Client: The target is an RNA polymerase sigma-70 region 2 domain-containing protein from Sphingomonadaceae, possibly just one domain of it.

Target sequence: MPAQSAQSALPPLPHLPQRLEVTARRFAAMPREDAESAIDLQVAVAIREWRVSDATFWQRVKFRSRMIRTATSHRSSTARKE

Starting antibody Fv: VH: QVQLVQSGAEVKKPGSSVKVSCKASGGTLILYGISWVRQAPGQGLEWMGWIFPFLGTTNYAQKFQGRVIITADESSNTAYMELNSLKSEDTAVYYCAKLELYRDSGSLADAIVVIGIWGQGTMVTVSS VL: DIVLTQTPLSLPVSLGDQASISCRSSQSLVDSNGNNYLHWYLQKPGQSPKLLIYKASKRASGVPDRFSGSGSGTDFTLKISRVEAEDLGVYFCSQTLSLPPYTFGAGTKLELK

Predicted starting complex, target first:
Amino acid sequence: MPAQSAQSALPPLPHLPQRLEVTARRFAAMPREDAESAIDLQVAVAIREWRVSDATFWQRVKFRSRMIRTATSHRSSTARKE
Amino acid sequence: QVQLVQSGAEVKKPGSSVKVSCKASGGTLILYGISWVRQAPGQGLEWMGWIFPFLGTTNYAQKFQGRVIITADESSNTAYMELNSLKSEDTAVYYCAKLELYRDSGSLADAIVVIGIWGQGTMVTVSS
Amino acid sequence: DIVLTQTPLSLPVSLGDQASISCRSSQSLVDSNGNNYLHWYLQKPGQSPKLLIYKASKRASGVPDRFSGSGSGTDFTLKISRVEAEDLGVYFCSQTLSLPPYTFGAGTKLELK
């Protein structure tokens, strides 16, 4: 069977808000330094290729993943009232 | 530090396929961009394709479209490159390499994406 | 596709010599901000390639200052002010203006006379 191009190998994307949230939660579950480096790589590639919407999407993924990490950390911290 | 360790040398007949593995240590491979590059004996470097495993996206050089399949497996922290319908001109050392982002400033607009950390290479010999 | 042409293909030297390697691109590699997407790699005998110079003139981490890169647009030069034994190997230029694919020059072998 012939190999597919990168675009043809991707599954159909969900609605934009769901795609952002699902993607951000996956990155938030990975080691932060590596996850943010991977996101920054995608932003850089999108900028290089003049894909403004994709660059914006990846920036949003980065910020949302940080928010998810912070919310998780606060739940752990608030269990100890000091 | 990240290291990429590839599978051993292979000898193949024309018309067959080869699958080279690339295992990461000291890092999380599914978060990387992984390129595959080959080098025929005494020749230059030829980019074959890349994968962003976390995203499930691949891109292949036009020359290899239809013959190359690049995959990754999260559980084994390993990327793979399969080249089908082998010919004698496919005899080469095959490298996997991690993409790296280099920048002079905090801005991603000045950043470049280069092929950074390379595996040791896998010799594939295609002969009758 | 962008074609990179290196000259010379072989450069015999004595240790301590200055060496100069040229890379020409079929298309301009400079962007509107003045960044040149031309990079240099060194492949020492029996080793995989390693990044030496990025953006035409910037040394990668750990690269000695005897290596310098210059040029803009379509014409680029790598110079080694005093060749040492550890500098022997094959030098490749590479472009990242158009990704994918990555493209490479054919290489310049720096070898002892």
């Amino acid at each position: 069977m012939p190999a597919q191009s990168a675009q043809s190998a991707l599954p159909p994307l969900p609605h934009l808000p769901q795609r952002l949230e699902v993607t951000a939660r996956r990155f938030a579950a990975m080691p932060r330094e590596d996850a943010e480096s991977a996101i920054d790589l995608q932003v850089a590639v999108a900028i290089r290729e003049w894909r403004v919407s994709d660059a914006t999407f990846w920036q949003r993924v980065k910020f949302r993943s940080r928010m998810i990490r912070t919310a998780t950390s606060h739940r752990s911290s608030t269990a100890r009232k000091e | 530090q990240v290291q990429l360790v590839q599978s051993g040398a292979e000898v193949k007949k024309p018309g067959s396929s080869v699958k080279v593995s690339c295992k990461a240590s000291g890092g999380t491979l599914i978060l990387y961009g992984i390129s595959w590059v080959r080098q025929a004996p005494g020749q230059g470097l030829e980019w074959m394709g890349w994968i962003f495993p976390f995203l499930g996206t691949t891109n292949y050089a036009q020359k290899f479209q239809g013959r190359v399949i690049i995959t990754a497996d999260e559980s084994s922290n390993t990327a793979y490159m399969e080249l089908n319908s082998l010919k004698s001109e496919d005899t080469a050392v095959y490298y996997c390499a991690k993409l790296e982002l280099y920048r002079d400033s905090g801005s991603l607009a000045d950043a470049i994406v280069v092929i950074g950390i390379w595996g040791q290479g896998t010799m594939v010999t295609v002969s009758s | 596709d962008i074609v990179l042409t290196q000259t010379p293909l072989s450069l015999p030297v004595s240790l301590g010599d200055q060496a100069s390697i040229s890379c020409r691109s079929s298309q301009s590699l400079v962007d509107s901000n003045g960044n040149n997407y031309l990079h240099w790699y060194l492949q020492k005998p029996g080793q995989s390639p390693k990044l030496l110079i990025y953006k035409a003139s910037k040394r990668a981490s750990g690269v000695p200052d005897r290596f310098s890169g210059s040029g803009s647009g379509t014409d680029f030069t790598l110079k080694i002010s005093r060749v040492e034994a550890e500098d022997l190997g094959v030098y490749f230029c590479s472009q990242t203006l158009s990704l994918p694919p990555y493209t490479f020059g054919a290489g310049t072998k720096l070898e002892l006379k």

Consultant: All structures and binding outcomes here are predictions, with no affinity measurements behind them.

Client: Numbering sequentially along each chain, with H: for heavy and L: for light, what does H:Tyr32→Arg do?

Consultant: It is expected to hurt. This CDR-H1 tyrosine has no steady target contact. Arginine hydrogen-bonds to target Ser37 and touches Ala38, but the pose shifts, which may cost more than those contacts return.

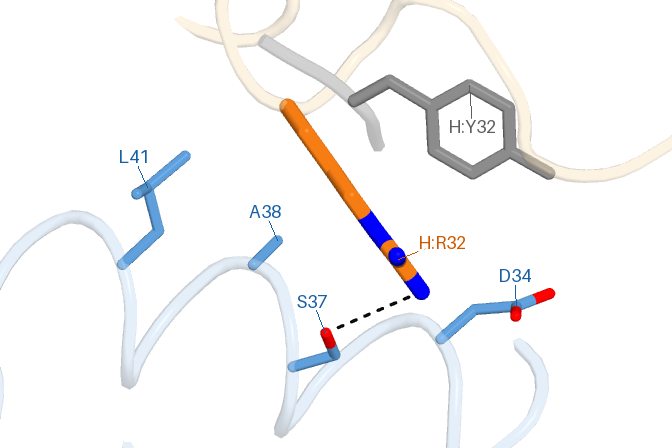
H:Tyr32→Arg near target Ser37 and Ala38, with the old side chain gray, the new one orange and target residues blue. Here and below, any dashes link polar atoms that lie close in one sampled model; a bond that most other predictions lack is treated as absent in the text.

Client: What about its neighbor, H:Leu31→Arg?

Consultant: Predicted binding is reduced. Leucine rests against target Met30, Asp34 and Ala38. Arginine loses Ala38 and forms no salt bridge with Asp34, so a compact nonpolar side chain seems the better fit.

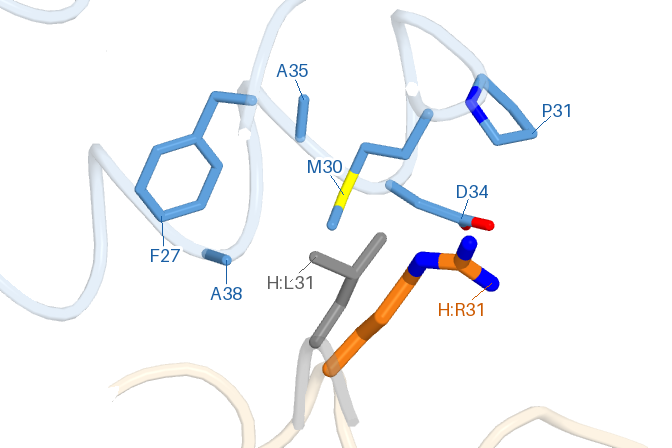
H:Leu31→Arg with target Met30, Asp34 and Ala38.

Client: And H:Phe54→Arg in CDR-H2?

Consultant: Predicted binding is sharply reduced. Phenylalanine lies against target Arg26, Phe27 and Met30, with a backbone hydrogen bond to Arg26. With arginine, the complex cannot be placed reliably. A positive charge probably suits neither the nonpolar patch nor the nearby Arg26.

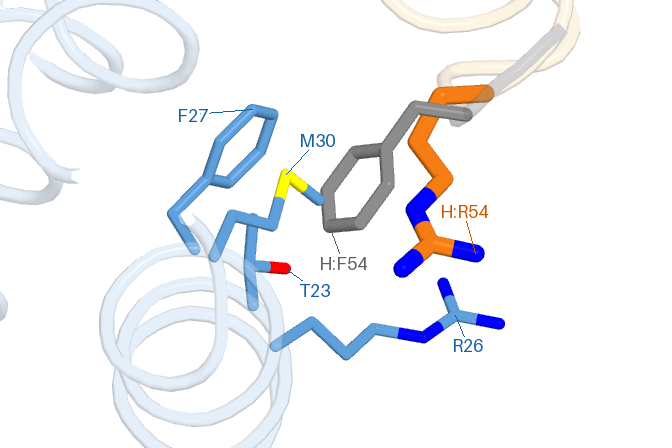
H:Phe54→Arg with target Thr23, Arg26, Phe27 and Met30.

Client: How does H:Phe52→Gln fare in the same loop?

Consultant: This edit is expected to hurt. The ring covers target Leu41 and Gln42, whereas glutamine reaches only Gln42 and the pose moves. Losing the broad nonpolar surface is a plausible cause.

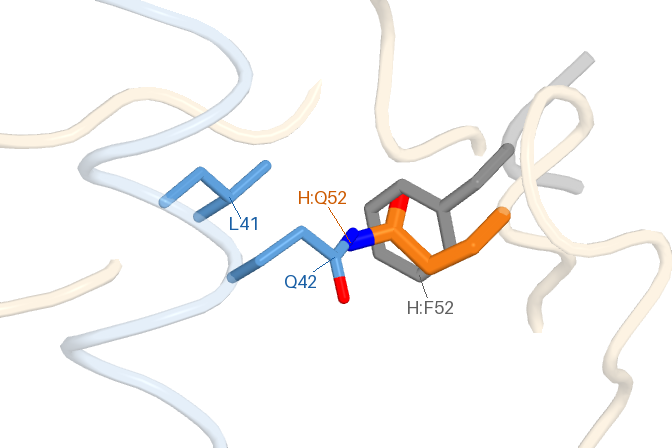
H:Phe52→Gln with target Leu41 and Gln42.

Client: Does H:Thr57→Ile matter?

Consultant: Predicted binding is essentially unchanged. Neither side chain at this CDR-H2 position holds a lasting contact. Elsewhere, H:Thr28 gains hydrogen bonds to target Asp34, with no evident benefit.

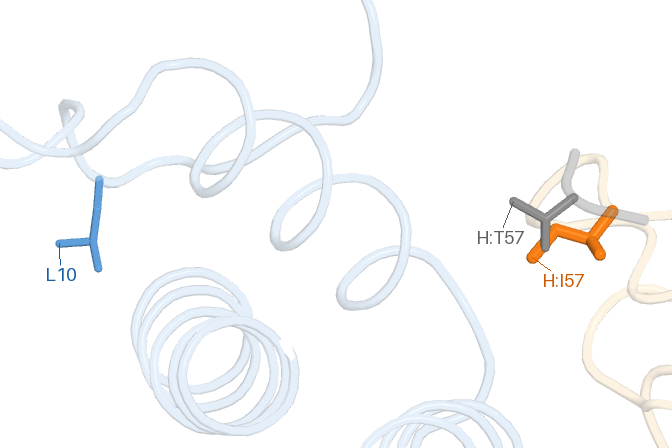
H:Thr57→Ile near target Leu10.

Client: And next door, H:Thr58→Leu?

Consultant: Predicted binding stays about level. Threonine only grazes target Gln4 and leucine grazes Ser5, so the added nonpolar surface has little to settle against.

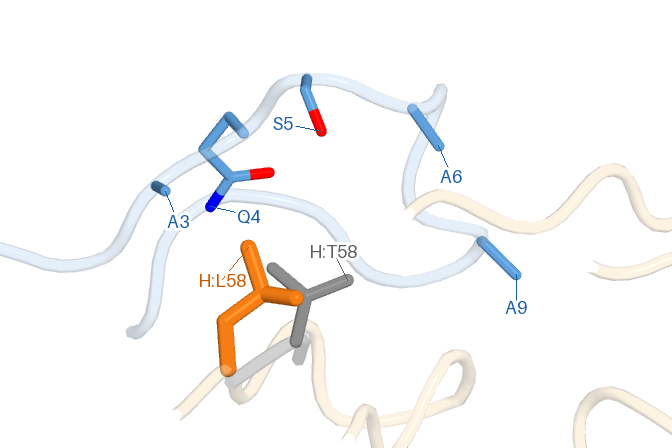
H:Thr58→Leu near target Gln4 and Ser5.

Client: What happens with H:Arg103→Gly in CDR-H3?

Consultant: Predicted binding is reduced. Glycine removes the salt bridge to target Asp40 and may also loosen the loop. The pose shifts, and new contacts, including a salt bridge from H:Glu74 to target Arg26, do not compensate.

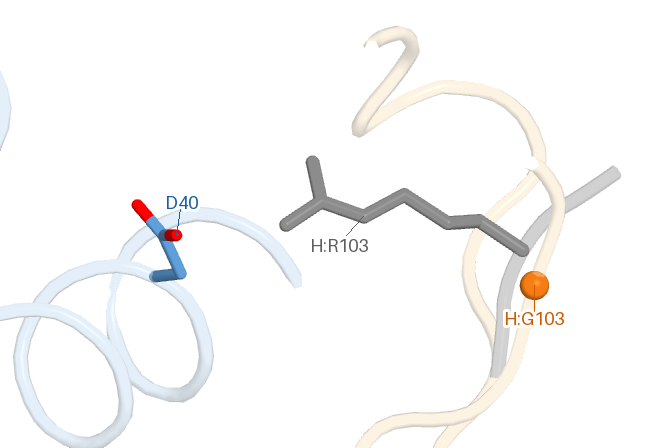
H:Arg103→Gly with target Asp40.

Client: What about L:Tyr102→Phe in CDR-L3?

Consultant: It is expected to help, and this version becomes the parent sequence. The edit removes a hydroxyl, but neither ring steadily touches the target. H:Leu101 gains contact with target Leu41, yet it also does so in the unfavorable H:Tyr32→Arg and H:Leu31→Arg trials. The contacts leave this gain unexplained.

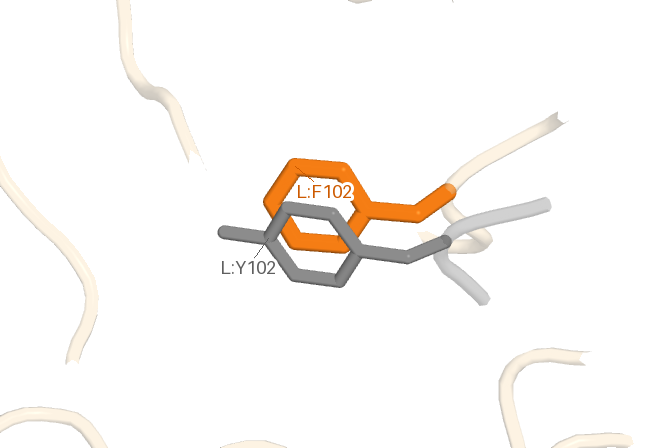
L:Tyr102→Phe, with no target residue close enough to draw.

Client: On that parent sequence, what does H:Gly33→Gln do in CDR-H1?

Consultant: Predicted binding is improved, so the edit joins L:Tyr102→Phe in the parent sequence. Glycine barely reaches target Leu41, while glutamine hydrogen-bonds to target Gln42. Amides can both donate and accept hydrogen bonds, and this pairing probably contributes. CDR-H2 also rearranges its contacts: H:Phe52 trades target Leu41 for Trp58, and H:Leu55 leaves target Phe27 and Gln42.

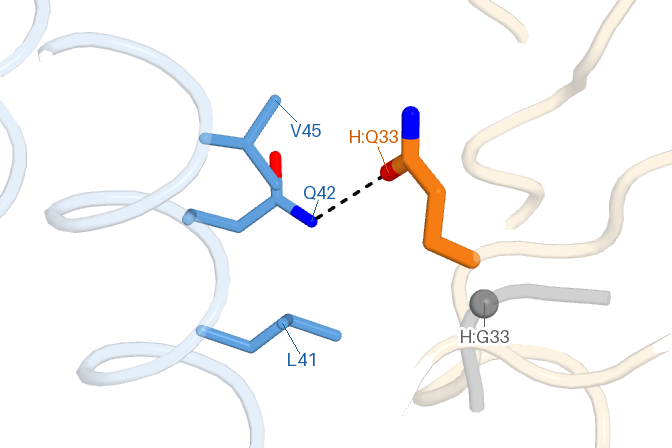
H:Gly33→Gln with target Leu41, Gln42 and Val45.

Client: How about H:Trp50→Arg in CDR-H2?

Consultant: That is expected to hurt. In the parent sequence, tryptophan sits against target Val45 and Glu49. Arginine holds neither, even though Glu49 offers an opposite charge. The pose shifts and other binder residues lose contacts with target Leu41, Ala44 and Trp58, suggesting that the large ring helps seat the interface.

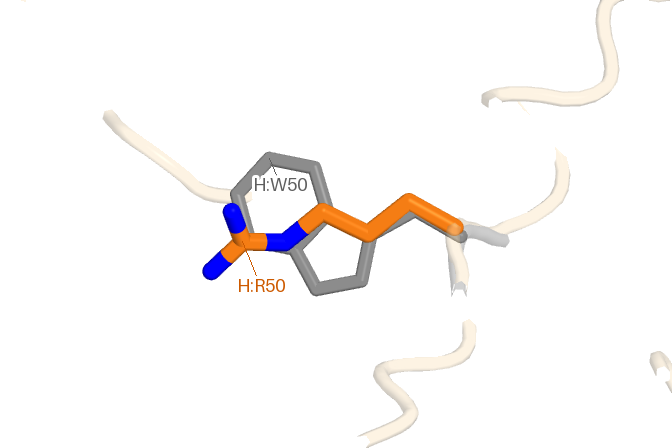
H:Trp50→Arg, with the old binder laid onto the new pose and no target residue close enough to draw.

Client: And H:Glu100→Leu in CDR-H3?

Consultant: It leaves predicted binding about the same. Both side chains merely brush target Leu41, so the charge appears to matter little.

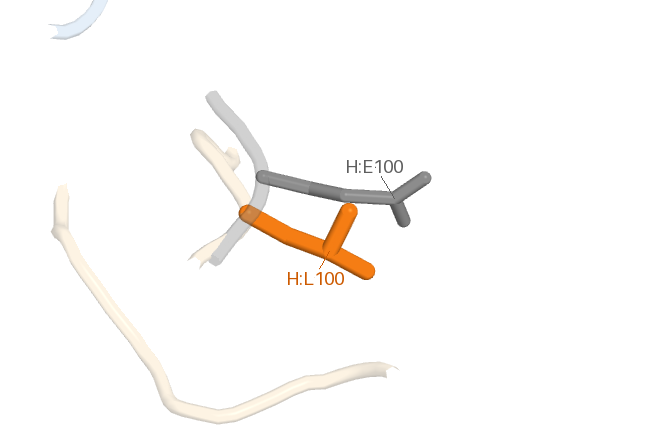
H:Glu100→Leu, with no target residue close enough to draw.

Client: Further along that loop, what does H:Val113→Tyr do?

Consultant: Predicted binding is reduced. Valine nestles against target Leu41, Ala44 and Val45. Tyrosine keeps these and adds Arg48, but L:Leu97 and L:Leu99 lose their backbone hydrogen bonds to target Arg48, and H:Phe54 loses its bond to Arg26. The larger side chain may disturb the surrounding fit.

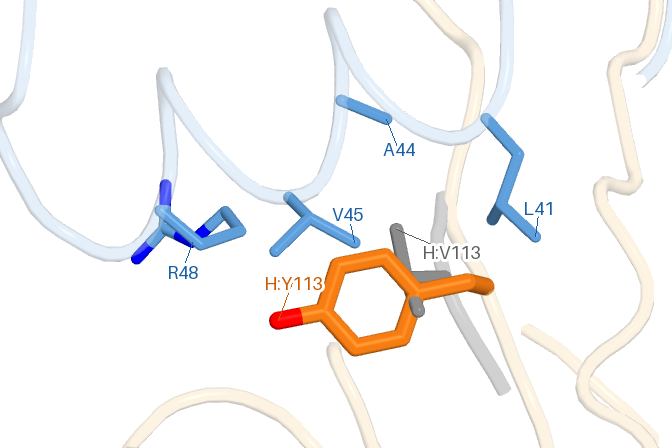
H:Val113→Tyr with target Leu41, Ala44, Val45 and Arg48.

Client: What about H:Ile30→Phe in CDR-H1?

Consultant: There is no real change in predicted binding. Isoleucine touches target Met30 and phenylalanine makes no steady contact, so that interaction looks dispensable.

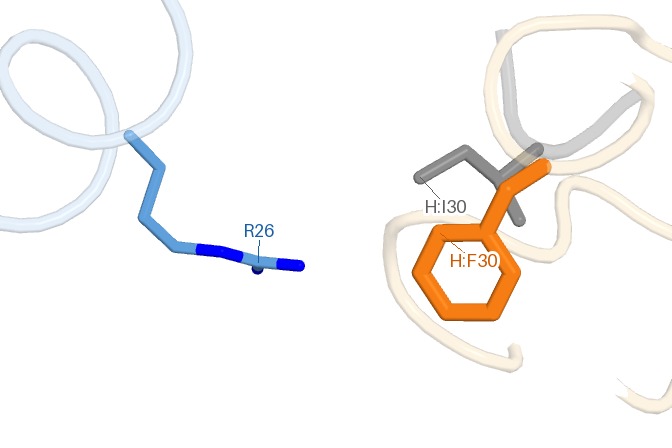
H:Ile30→Phe near target Arg26, with the old binder laid onto the new pose.

Client: And H:Leu101→Ile in CDR-H3?

Consultant: Predicted binding is largely unchanged. Isoleucine keeps the contacts with target Asp40 and Leu41 and adds Ala44, while H:Val113 loses target Leu41. The packing seems simply to be redistributed.

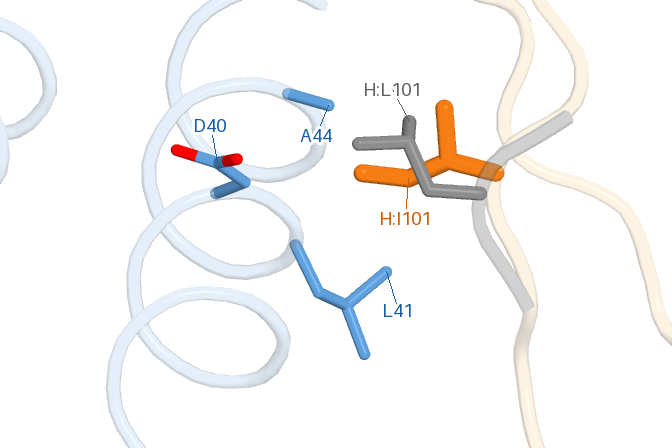
H:Leu101→Ile with target Asp40, Leu41 and Ala44.

Client: How does H:Val113→Glu compare with the parent sequence?

Consultant: It is expected to hurt badly. Glutamate keeps target Leu41 and Val45 and forms a salt bridge with Arg48, but loses Ala44. L:Leu99 loses its hold on target Arg48, although L:Thr96 gains a backbone hydrogen bond there, and H:Trp50 leaves target Val45. Placing a charge against nonpolar residues is probably costly, and like tyrosine, glutamate disturbs the light chain's contacts.

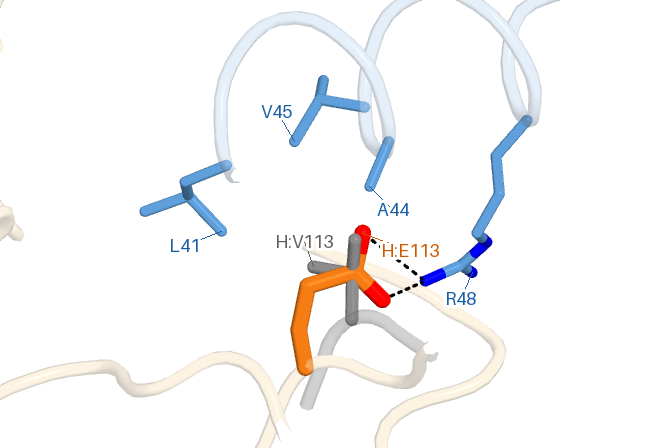
H:Val113→Glu with target Leu41, Ala44, Val45 and Arg48.

Client: What does H:Leu99→Ala do in CDR-H3?

Consultant: Predicted binding holds about steady. Alanine still touches target Leu41, so leucine's extra length seems unnecessary.

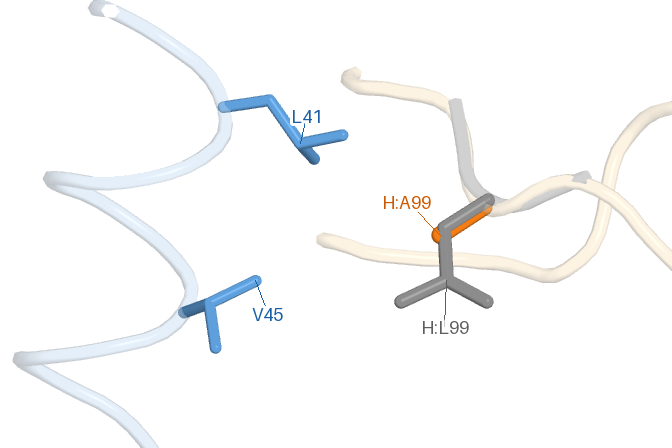
H:Leu99→Ala with target Leu41 and Val45.

Client: And H:Leu108→Ile, in the same loop?

Consultant: This leaves predicted binding effectively unchanged. Both isomers lie against target Asp40 and Val43, which apparently accept either branching pattern.

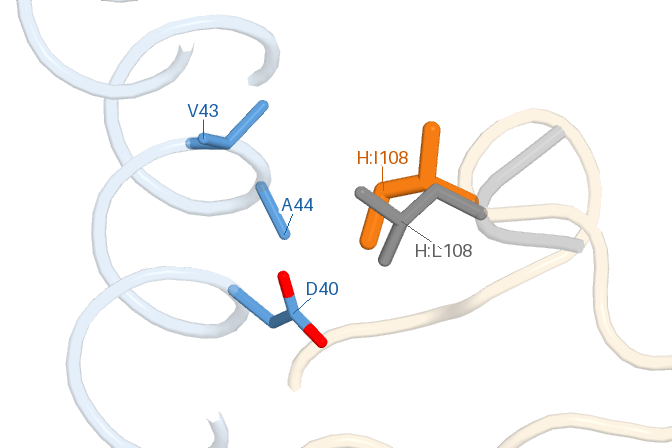
H:Leu108→Ile with target Asp40, Val43 and Ala44.

Client: What about H:Glu100→Thr?

Consultant: Predicted binding is about the same. Like glutamate and leucine, threonine only skims target Leu41, consistent with a position that tolerates varied chemistry.

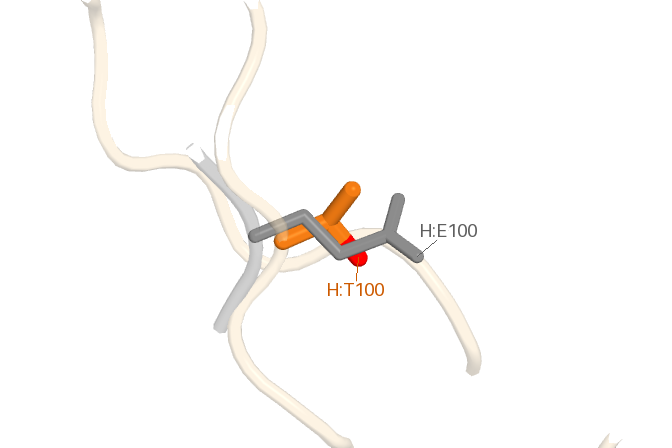
H:Glu100→Thr, with the old binder laid onto the new pose and no target residue close enough to draw.

Client: Which design comes out best overall?

Consultant: The one carrying L:Tyr102→Phe and H:Gly33→Gln. Its predicted binding is greatly improved over the start, and its interface is modelled with confidence.

Final sequence: VH: QVQLVQSGAEVKKPGSSVKVSCKASGGTLILYQISWVRQAPGQGLEWMGWIFPFLGTTNYAQKFQGRVIITADESSNTAYMELNSLKSEDTAVYYCAKLELYRDSGSLADAIVVIGIWGQGTMVTVSS VL: DIVLTQTPLSLPVSLGDQASISCRSSQSLVDSNGNNYLHWYLQKPGQSPKLLIYKASKRASGVPDRFSGSGSGTDFTLKISRVEAEDLGVYFCSQTLSLPPFTFGAGTKLELK

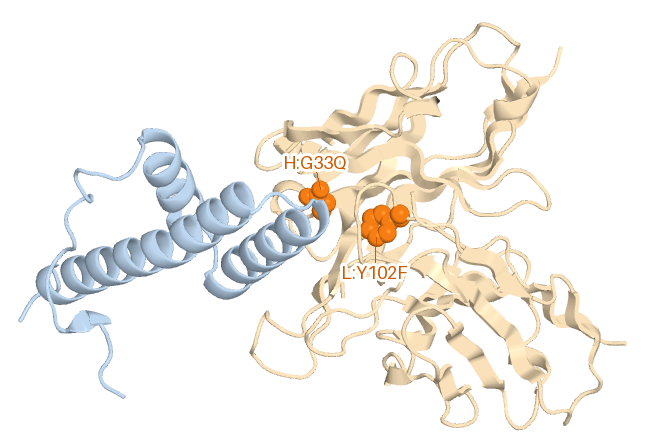
The whole final complex, with the target pale blue, the binder pale orange and the side chains that differ from the start as orange spheres.

Client: What does this target want from a binder?

Consultant: The predictions favor nonpolar packing on its helices, supported by a few polar contacts. Keep aromatics at H:Phe54 against target Arg26 and Phe27, at H:Phe52 against Gln42 and Trp58, and at H:Trp50 against Val45 and Glu49. Keep aliphatic side chains at H:Leu31, over target Met30 and Ala38, and at H:Val113, where Leu41, Ala44 and Val45 seem to need something small. H:Leu101 and H:Leu108 also accept isoleucine, and H:Leu99 accepts alanine.

For polar contacts, the predictions favor H:Gln33 pairing with target Gln42, H:Arg103 with Asp40, and the CDR-L3 backbone with Arg48. They also prefer L:Phe102, for unclear reasons. The edits at H:Ile30, H:Thr57, H:Thr58 and H:Glu100 make little difference.

Avoid putting charged or polar side chains in place of the main nonpolar ones, arginine at H:Tyr32, and extra bulk at H:Val113. Even a new hydrogen bond or salt bridge can come with weaker predicted binding when the surrounding fit is disturbed.